# Reading a minibinder interface on an HD domain protein

The starting design is a 71-residue helical minibinder, and its predicted structure gives it no settled position on the target, an HD domain-containing protein from Bacteroidota.

Target sequence: MNDLILERAITEVLQPETELEKKLMEDPEFRKGLMWGKPRRGHPEGEVYKHIREVLDNIDQLNTSEEQRQQLRLIAFVHDTFKHIEDRSHPRNWNLHHSKIARRFMENWTDDEVVLDIIEMHDDVYHIWRFFHLYHNVEKGERRKARFLERIGDNLQLYALFFRCDTLTGDKDQRPLKWFEETML

Starting binder sequence: MNEYGYSDEEIALIREYAARDGVDAEELARLAEPVMTSYRAFKAKNPDGDGEYSDEDMKSDLLEATLEKFR

Predicted complex (target, then binder):
């Protein structure tokens, strides 16, 4: 009973549109991920599903094709939804970072490599920015930037739209977005 | 490692990473020192961090980047 009430509340917030979005919300592990999270700096909204709503609202402000809108929505639904099970050990196994877990999960649901790549890479620009601007490791920053640009390829503009929608949420630091838009686009 | 001002927790983390990759822990500590210093300055200005990654996550990423210098 409490699970049904909670599922209805999350559905009212997220308002899934496609059959794929609706089916994702029925997956038990996906639902656990939607509920994860506490209010914190960067995420005063708390739970992942509340963050996703903010991203979806930002996507609705874009002028995109319907195909691009559906890709961005799917990325939004999935990109952070496996933070509840990512590896936080020391040394950390970055193959178990939530972005890679999310990509592997979504390989069972879509063949759209554009969506899969952007899900996997959604934190890459933030990590590159940290090397340049927090750690002052220009050599590593340049290597990661070159690998990112080569891998994202023709999908850079769609990635940029998602990164903007994701960054314009909560009280996130806006410096990485400004830097990315000024230097890579 | 005490000459670089690392905490006991940071020393333990450096030793774990060095053992994992089969490199000299003192050399890893030396190479990581400038990046760790920059991180501490960032943390002093941003005590809650970016809200996305823990202090340990950030230090782990710094050590991974430093270890690439051994390849």
């Amino acid at each position: 009973m409490n699970d049904l009430i909670l599922e209805r509340a999350i559905t009212e917030v997220l308002q899934p549109e496609t059959e794929l979005e609706k089916k994702l919300m029925e997956d038990p592990e996906f639902r656990k991920g939607l509920m994860w999270g506490k209010p914190r700096r960067g995420h005063p909204e708390g739970e992942v599903y509340k963050h996703i709503r903010e991203v979806l609202d930002n996507i609705d402000q874009l002028n995109t094709s319907e195909e691009q809108r559906q890709q961005l929505r799917l990325i939004a639904f999935v990109h952070d939804t496996f933070k509840h099970i990512e590896d936080r050990s020391h040394p950390r196994n970055w193959n178990l970072h939530h972005s890679k877990i999310a990509r592997r999960f979504m390989e069972n649901w879509t063949d759209d490599e554009v969506v899969l790549d952007i899900i996997e890479m959604h934190d890459d620009v933030y990590h590159i920015w940290r090397f340049f601007h927090l750690y002052h490791n220009v050599e590593k920053g340049e290597r990661r930037k070159a690998r990112f640009l080569e891998r994202i390829g023709d999908n850079l503009q769609l990635y940029a739209l998602f990164f903007r929608c994701d960054t314009l949420t909560g009280d996130k630091d806006q410096r990485p977005l400004k830097w990315f838009e000024e230097t890579m686009l | 490692m005490n000459e670089y001002g690392y905490s006991d927790e940071e020393i333990a983390l450096i030793r774990e990473y060095a053992a994992r990759d089969g490199v000299d822990a003192e050399e890893l500590a030396r190479l990581a020192e400038p990046v760790m210093t920059s991180y501490r300055a960032f943390k002093a200005k941003n005590p809650d961090g970016d809200g996305e990654y823990s202090d340990e996550d950030m230090k782990s990423d710094l050590l991974e980047a430093t270890l690439e210098k051994f390849r």

All structures and outcomes here come from computer predictions of the interface, not from measurements. Each candidate is built on and compared with the template, meaning the best design so far. Mutations are always in the binder.

## Candidate 1

The mutation is F to N at position 42, in helix 2, where F42 has no reliable contacts to describe. Of the two designs, the template is predicted to bind better. The candidate also lacks a settled position, so contacts cannot explain the difference.

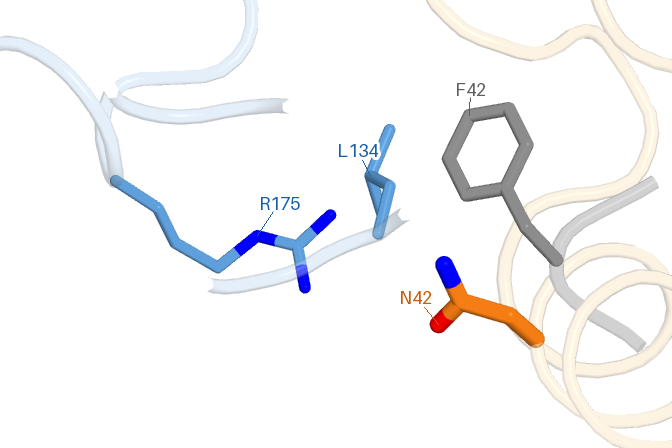
F to N at position 42 near target L134 and R175, with the old side chain gray, the new one orange and target residues blue. Here and below, any dashes link polar atoms that lie close in one sampled model; the text goes by what most predictions agree on, which may be fewer bonds.

## Candidate 2

This candidate combines S to Y at position 38, in helix 2, with G to F at position 49, in the following loop. Neither original residue has assignable contacts.

The prediction is a better binder, which becomes the template. Y38 lies against target L134 and H136, hydrogen bonding to H136 and the backbone of H133. F49 nestles among target Y126, W129, L134 and D173. The rings plausibly cover nonpolar surface that small residues cannot, though the credit belongs to the pair.

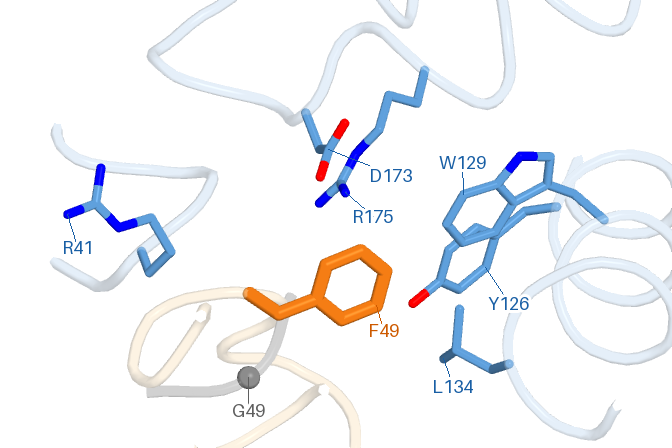
G to F at position 49, with target Y126, W129, L134 and D173.

## Candidate 3

The mutation is D to K at position 61, in helix 3. D61 forms a salt bridge with target R130, and both touches and hydrogen bonds to target Y135.

The candidate shows greatly reduced predicted binding and has no dependable placement. Lysine probably turns attraction to the target's arginine into repulsion.

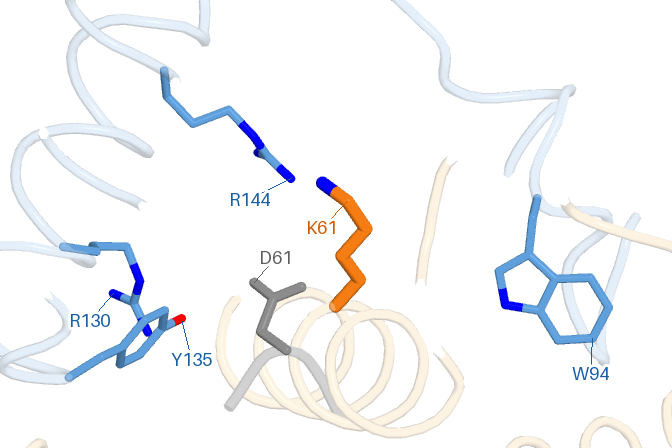
D to K at position 61, with target R130 and Y135.

## Candidate 4

Here E to W at position 16, in helix 1, accompanies E to Q at position 68, in helix 3. E16 only grazes target H90 and P91, while E68 forms salt bridges with target K140 and R143.

Affinity is estimated to be far below the template's, and the binder's position becomes uncertain. Lost charge pairing is a plausible cause, but the bulky tryptophan may also contribute.

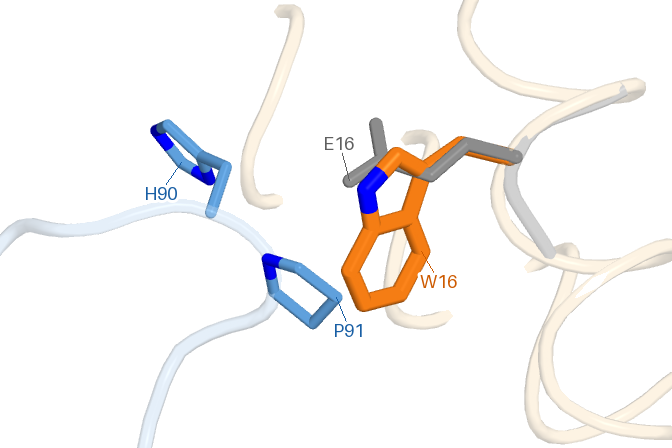
E to W at position 16, overlaid on the template's pose, with target H90 and P91.

## Candidate 5

The mutation is F to Y at position 49, where the loop's phenylalanine rests against target Y126, W129, L134 and D173.

Between the two, the template is the better predicted binder by far, and the candidate cannot be placed reliably. Tyrosine adds only a hydroxyl, which suggests that this site lacks either room or a suitable partner for it.

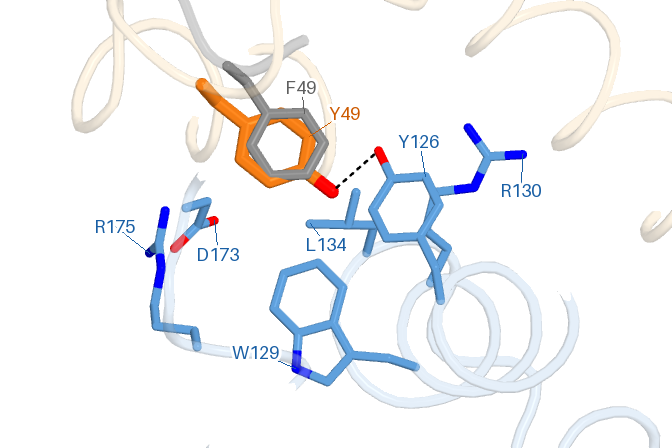
F to Y at position 49, with target Y126, W129, L134 and D173.

## Candidate 6

The loop receives D to L at position 50 and E to Q at position 52. D50 hydrogen bonds to target Y126. E52 forms salt bridges with target R40 and K83 and a backbone hydrogen bond with R88, while lying near the target's acidic E86.

This is probably a much worse binder in the prediction, which yields no clear docking arrangement. Removing acids beside a basic patch is a likely reason, although the mutations cannot be separated here.

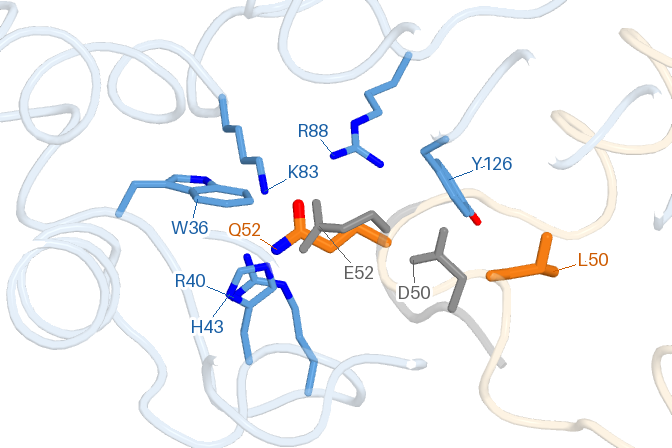
D to L at position 50 and E to Q at position 52, overlaid on the template's pose, with target R40, K83, R88 and Y126.

## Candidate 7

This candidate pairs Y to F at position 38 with M to Y at position 58, in helix 3. Y38 contacts target H133, L134 and H136, and M58 leans on target R130.

Modelled binding is essentially unchanged, so the template stays. F38 still packs against target L134 and H136 but loses the hydrogen bonds. Y58 hydrogen bonds to target Y126 and touches R130, L134 and Y135. The mutations may each be neutral, or they may cancel.

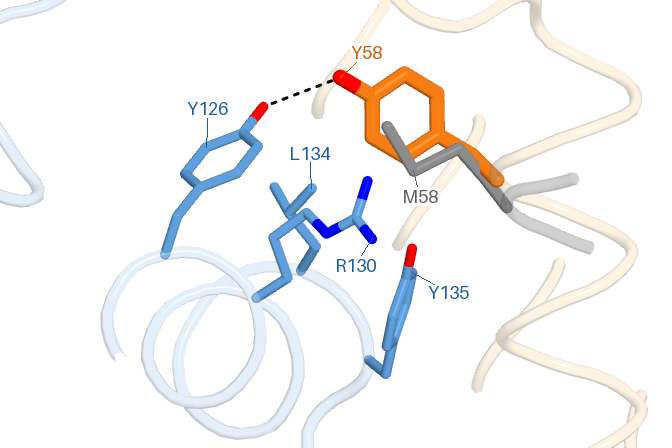
M to Y at position 58, with target Y126, R130, L134 and Y135.

## Candidate 8

The mutation is Y to K at position 38, replacing the ring that lies against target L134 and H136.

Estimated affinity is much lower than the template's, with no trustworthy pose. A flexible, charged lysine probably substitutes poorly for the flat surface that tyrosine and phenylalanine both supply.

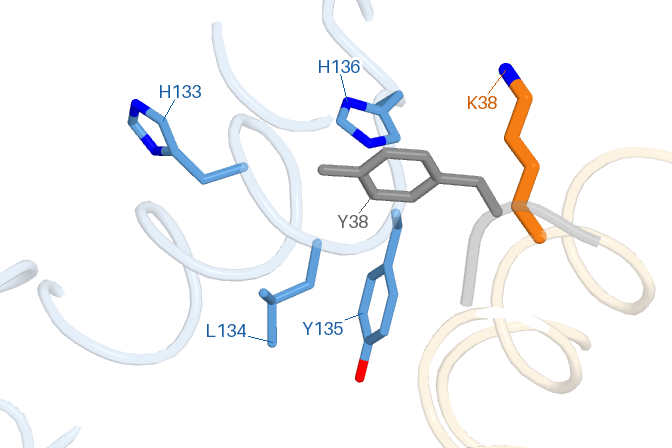
Y to K at position 38, with target H133, L134, Y135 and H136.

## Candidate 9

The mutation is D to E at position 61, lengthening the acid that meets target R130 and Y135.

Of the two, the candidate is predicted to bind far better, and it becomes the template. E61 keeps those interactions, hydrogen bonds to target H127, and packs against H127 and F131. Binder Y38, Y39 and M58 gain contacts with target Y135, although Y38 loses its hydrogen bond to the target's H133 backbone. The extra methylene seems to extend the acid's reach while preserving its salt bridge.

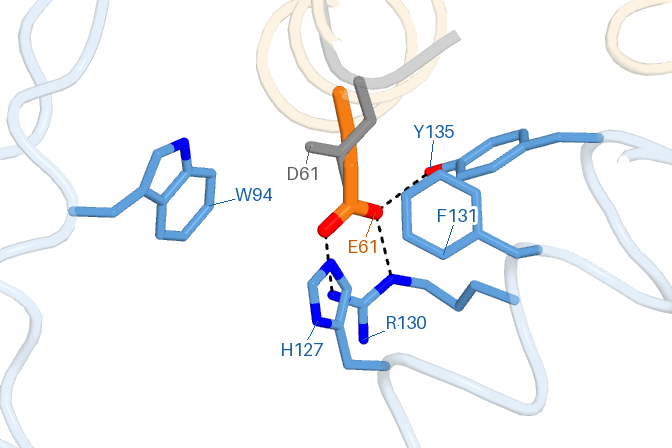
D to E at position 61, with target H127, R130, F131 and Y135.

## Candidate 10

The mutation is E to R at position 61, where the glutamate engages target H127, R130, F131 and Y135.

A much weaker binder is expected, and no convincing placement emerges. Arginine offers length and hydrogen bonding, but its positive charge presumably opposes target R130.

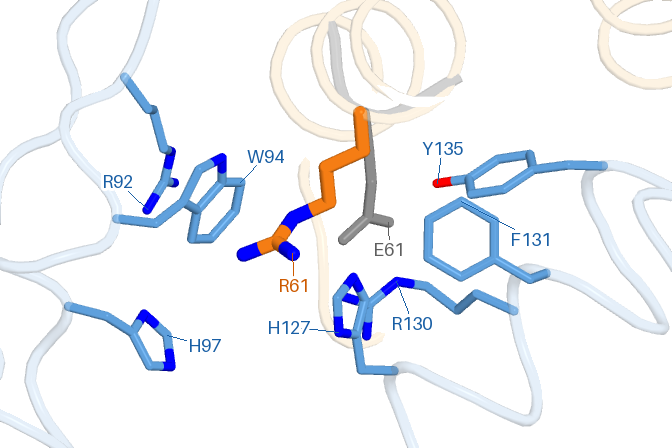
E to R at position 61, overlaid on the template's pose, with target H127, R130, F131 and Y135.

## Candidate 11

Here E to F at position 52 comes with L to V at position 62, in helix 3. In this template, E52 forms salt bridges with target R40, K83 and R88, and L62 touches target Y135.

The candidate shows sharply reduced computed binding, and its pose is unresolved. Phenylalanine cannot form salt bridges and valine has less reach than leucine, so either could be responsible.

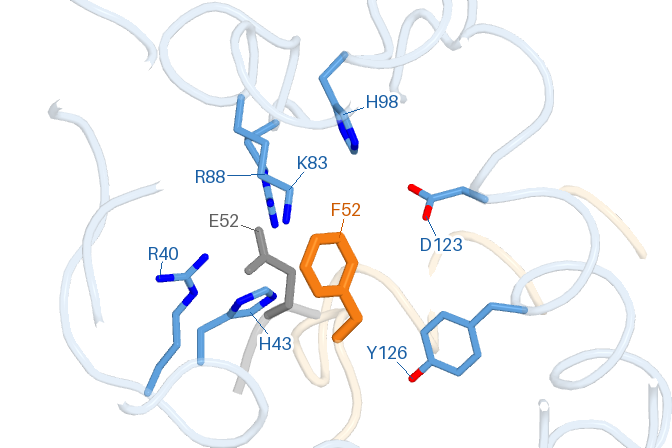
E to F at position 52, overlaid on the template's pose, with target R40, K83 and R88.

## Candidate 12

The mutation is V to S at position 35, in helix 2, where valine rests against target Y135.

Affinity is estimated to exceed the template's, so this mutation is carried forward. S35 keeps the contact and hydrogen bonds to the backbone of target Y135. Binder Y39 gains a backbone hydrogen bond with target L134, and binder F42 reaches target W129. Binder D57 trades a salt bridge with target R92 for packing against H90. A small hydroxyl side chain may help helix 2 settle against the target's backbone.

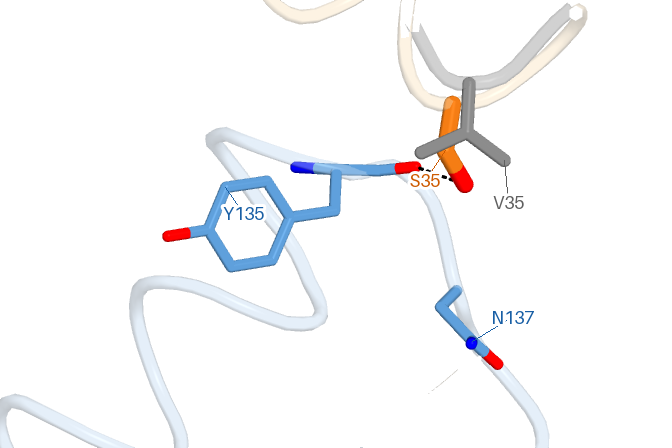
V to S at position 35, with target Y135 and N137.

## Candidate 13

The mutation is E to K at position 61. The glutamate still pairs with target R130 and hydrogen bonds to H127 and Y135.

The template is by far the stronger predicted binder, and the candidate has no well-defined position. As with the earlier basic residues here, repulsion from target R130 is the likely cause.

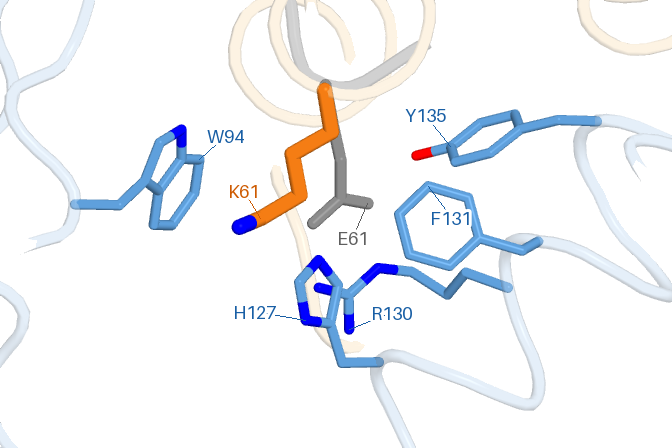
E to K at position 61, overlaid on the template's pose, with target H127, R130 and Y135.

## Candidate 14

This candidate carries D to Y at position 48, in the loop, and L to Y at position 62. D48 holds target R41 through a salt bridge, packing and a backbone hydrogen bond, while L62 touches target Y135.

The prediction points to a much worse binder. Y48 only brushes target R41. Y62 packs against target L134 and Y135 and hydrogen bonds to the L134 backbone, but binder S35 and Y38 lose their contacts with target Y135. The losses apparently outweigh the gains, which include new polar contacts from binder Y53 and D57. Neither mutation can be blamed alone.

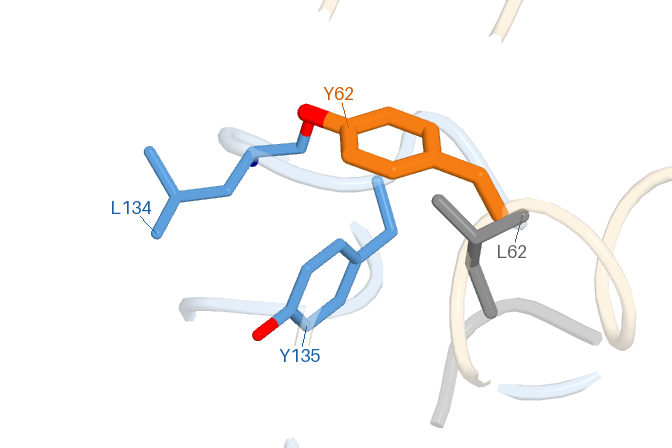
L to Y at position 62, with target L134 and Y135.

## Candidate 15

The mutation is E to Q at position 52, now by itself. E52 pairs with target R40 and K83 and makes a backbone hydrogen bond with R88.

The candidate shows reduced binding in the model. Q52 makes only glancing contact with target H43, Y126 and K172. Binder D48 and G51 lose backbone hydrogen bonds with target R41, although binder L13 and Y53 gain packing elsewhere. Since glutamine is similar in size, the charge probably helps anchor the loop.

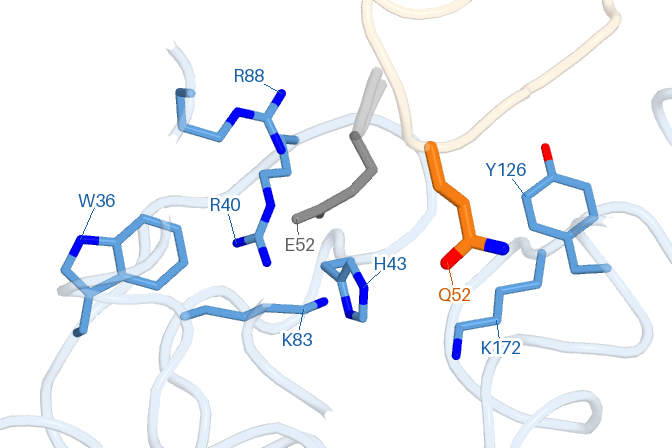
E to Q at position 52, with target R40, H43, K83, Y126 and K172.

## What this target wants from a binder

The best design overall is candidate 12, predicted to bind far better than the start and with a confidently modelled interface. It carries V to S at position 35, S to Y at position 38, G to F at position 49 and D to E at position 61.

Final binder sequence: MNEYGYSDEEIALIREYAARDGVDAEELARLAEPSMTYYRAFKAKNPDFDGEYSDEDMKSELLEATLEKFR

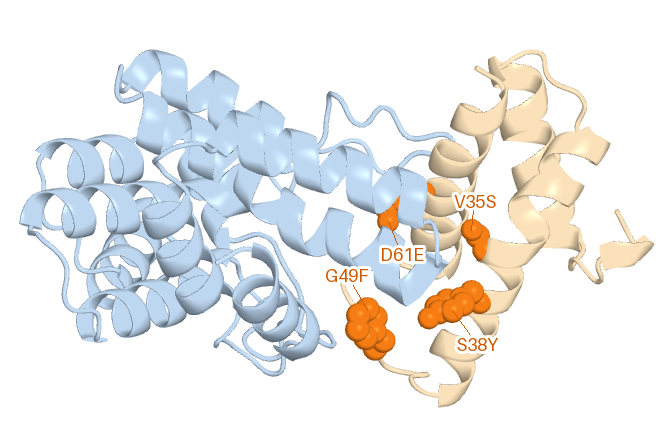
The whole final complex, with the target pale blue, the binder pale orange and side chains that differ from the start as orange spheres.

The predictions favor aromatic packing on the target's surface from Y126 to H136. Binder position 49 prefers phenylalanine to tyrosine, position 38 suits an aromatic ring, and position 42 fares better with phenylalanine than asparagine. Target Y135 is a hub, met by binder S35, Y38, Y39, M58, E61 and L62, with serine favored over valine at position 35.

They also favor acids facing the target's basic residues, most clearly glutamate at binder position 61 for target R130, and at position 52 for target R40 and K83. Binder D48, D50, L62 and E68 look worth keeping, though each is changed only alongside another mutation.

The predictions argue against positive charge at binder positions 38 and 61, an added hydroxyl at 49, and loss of the negative charge at 52.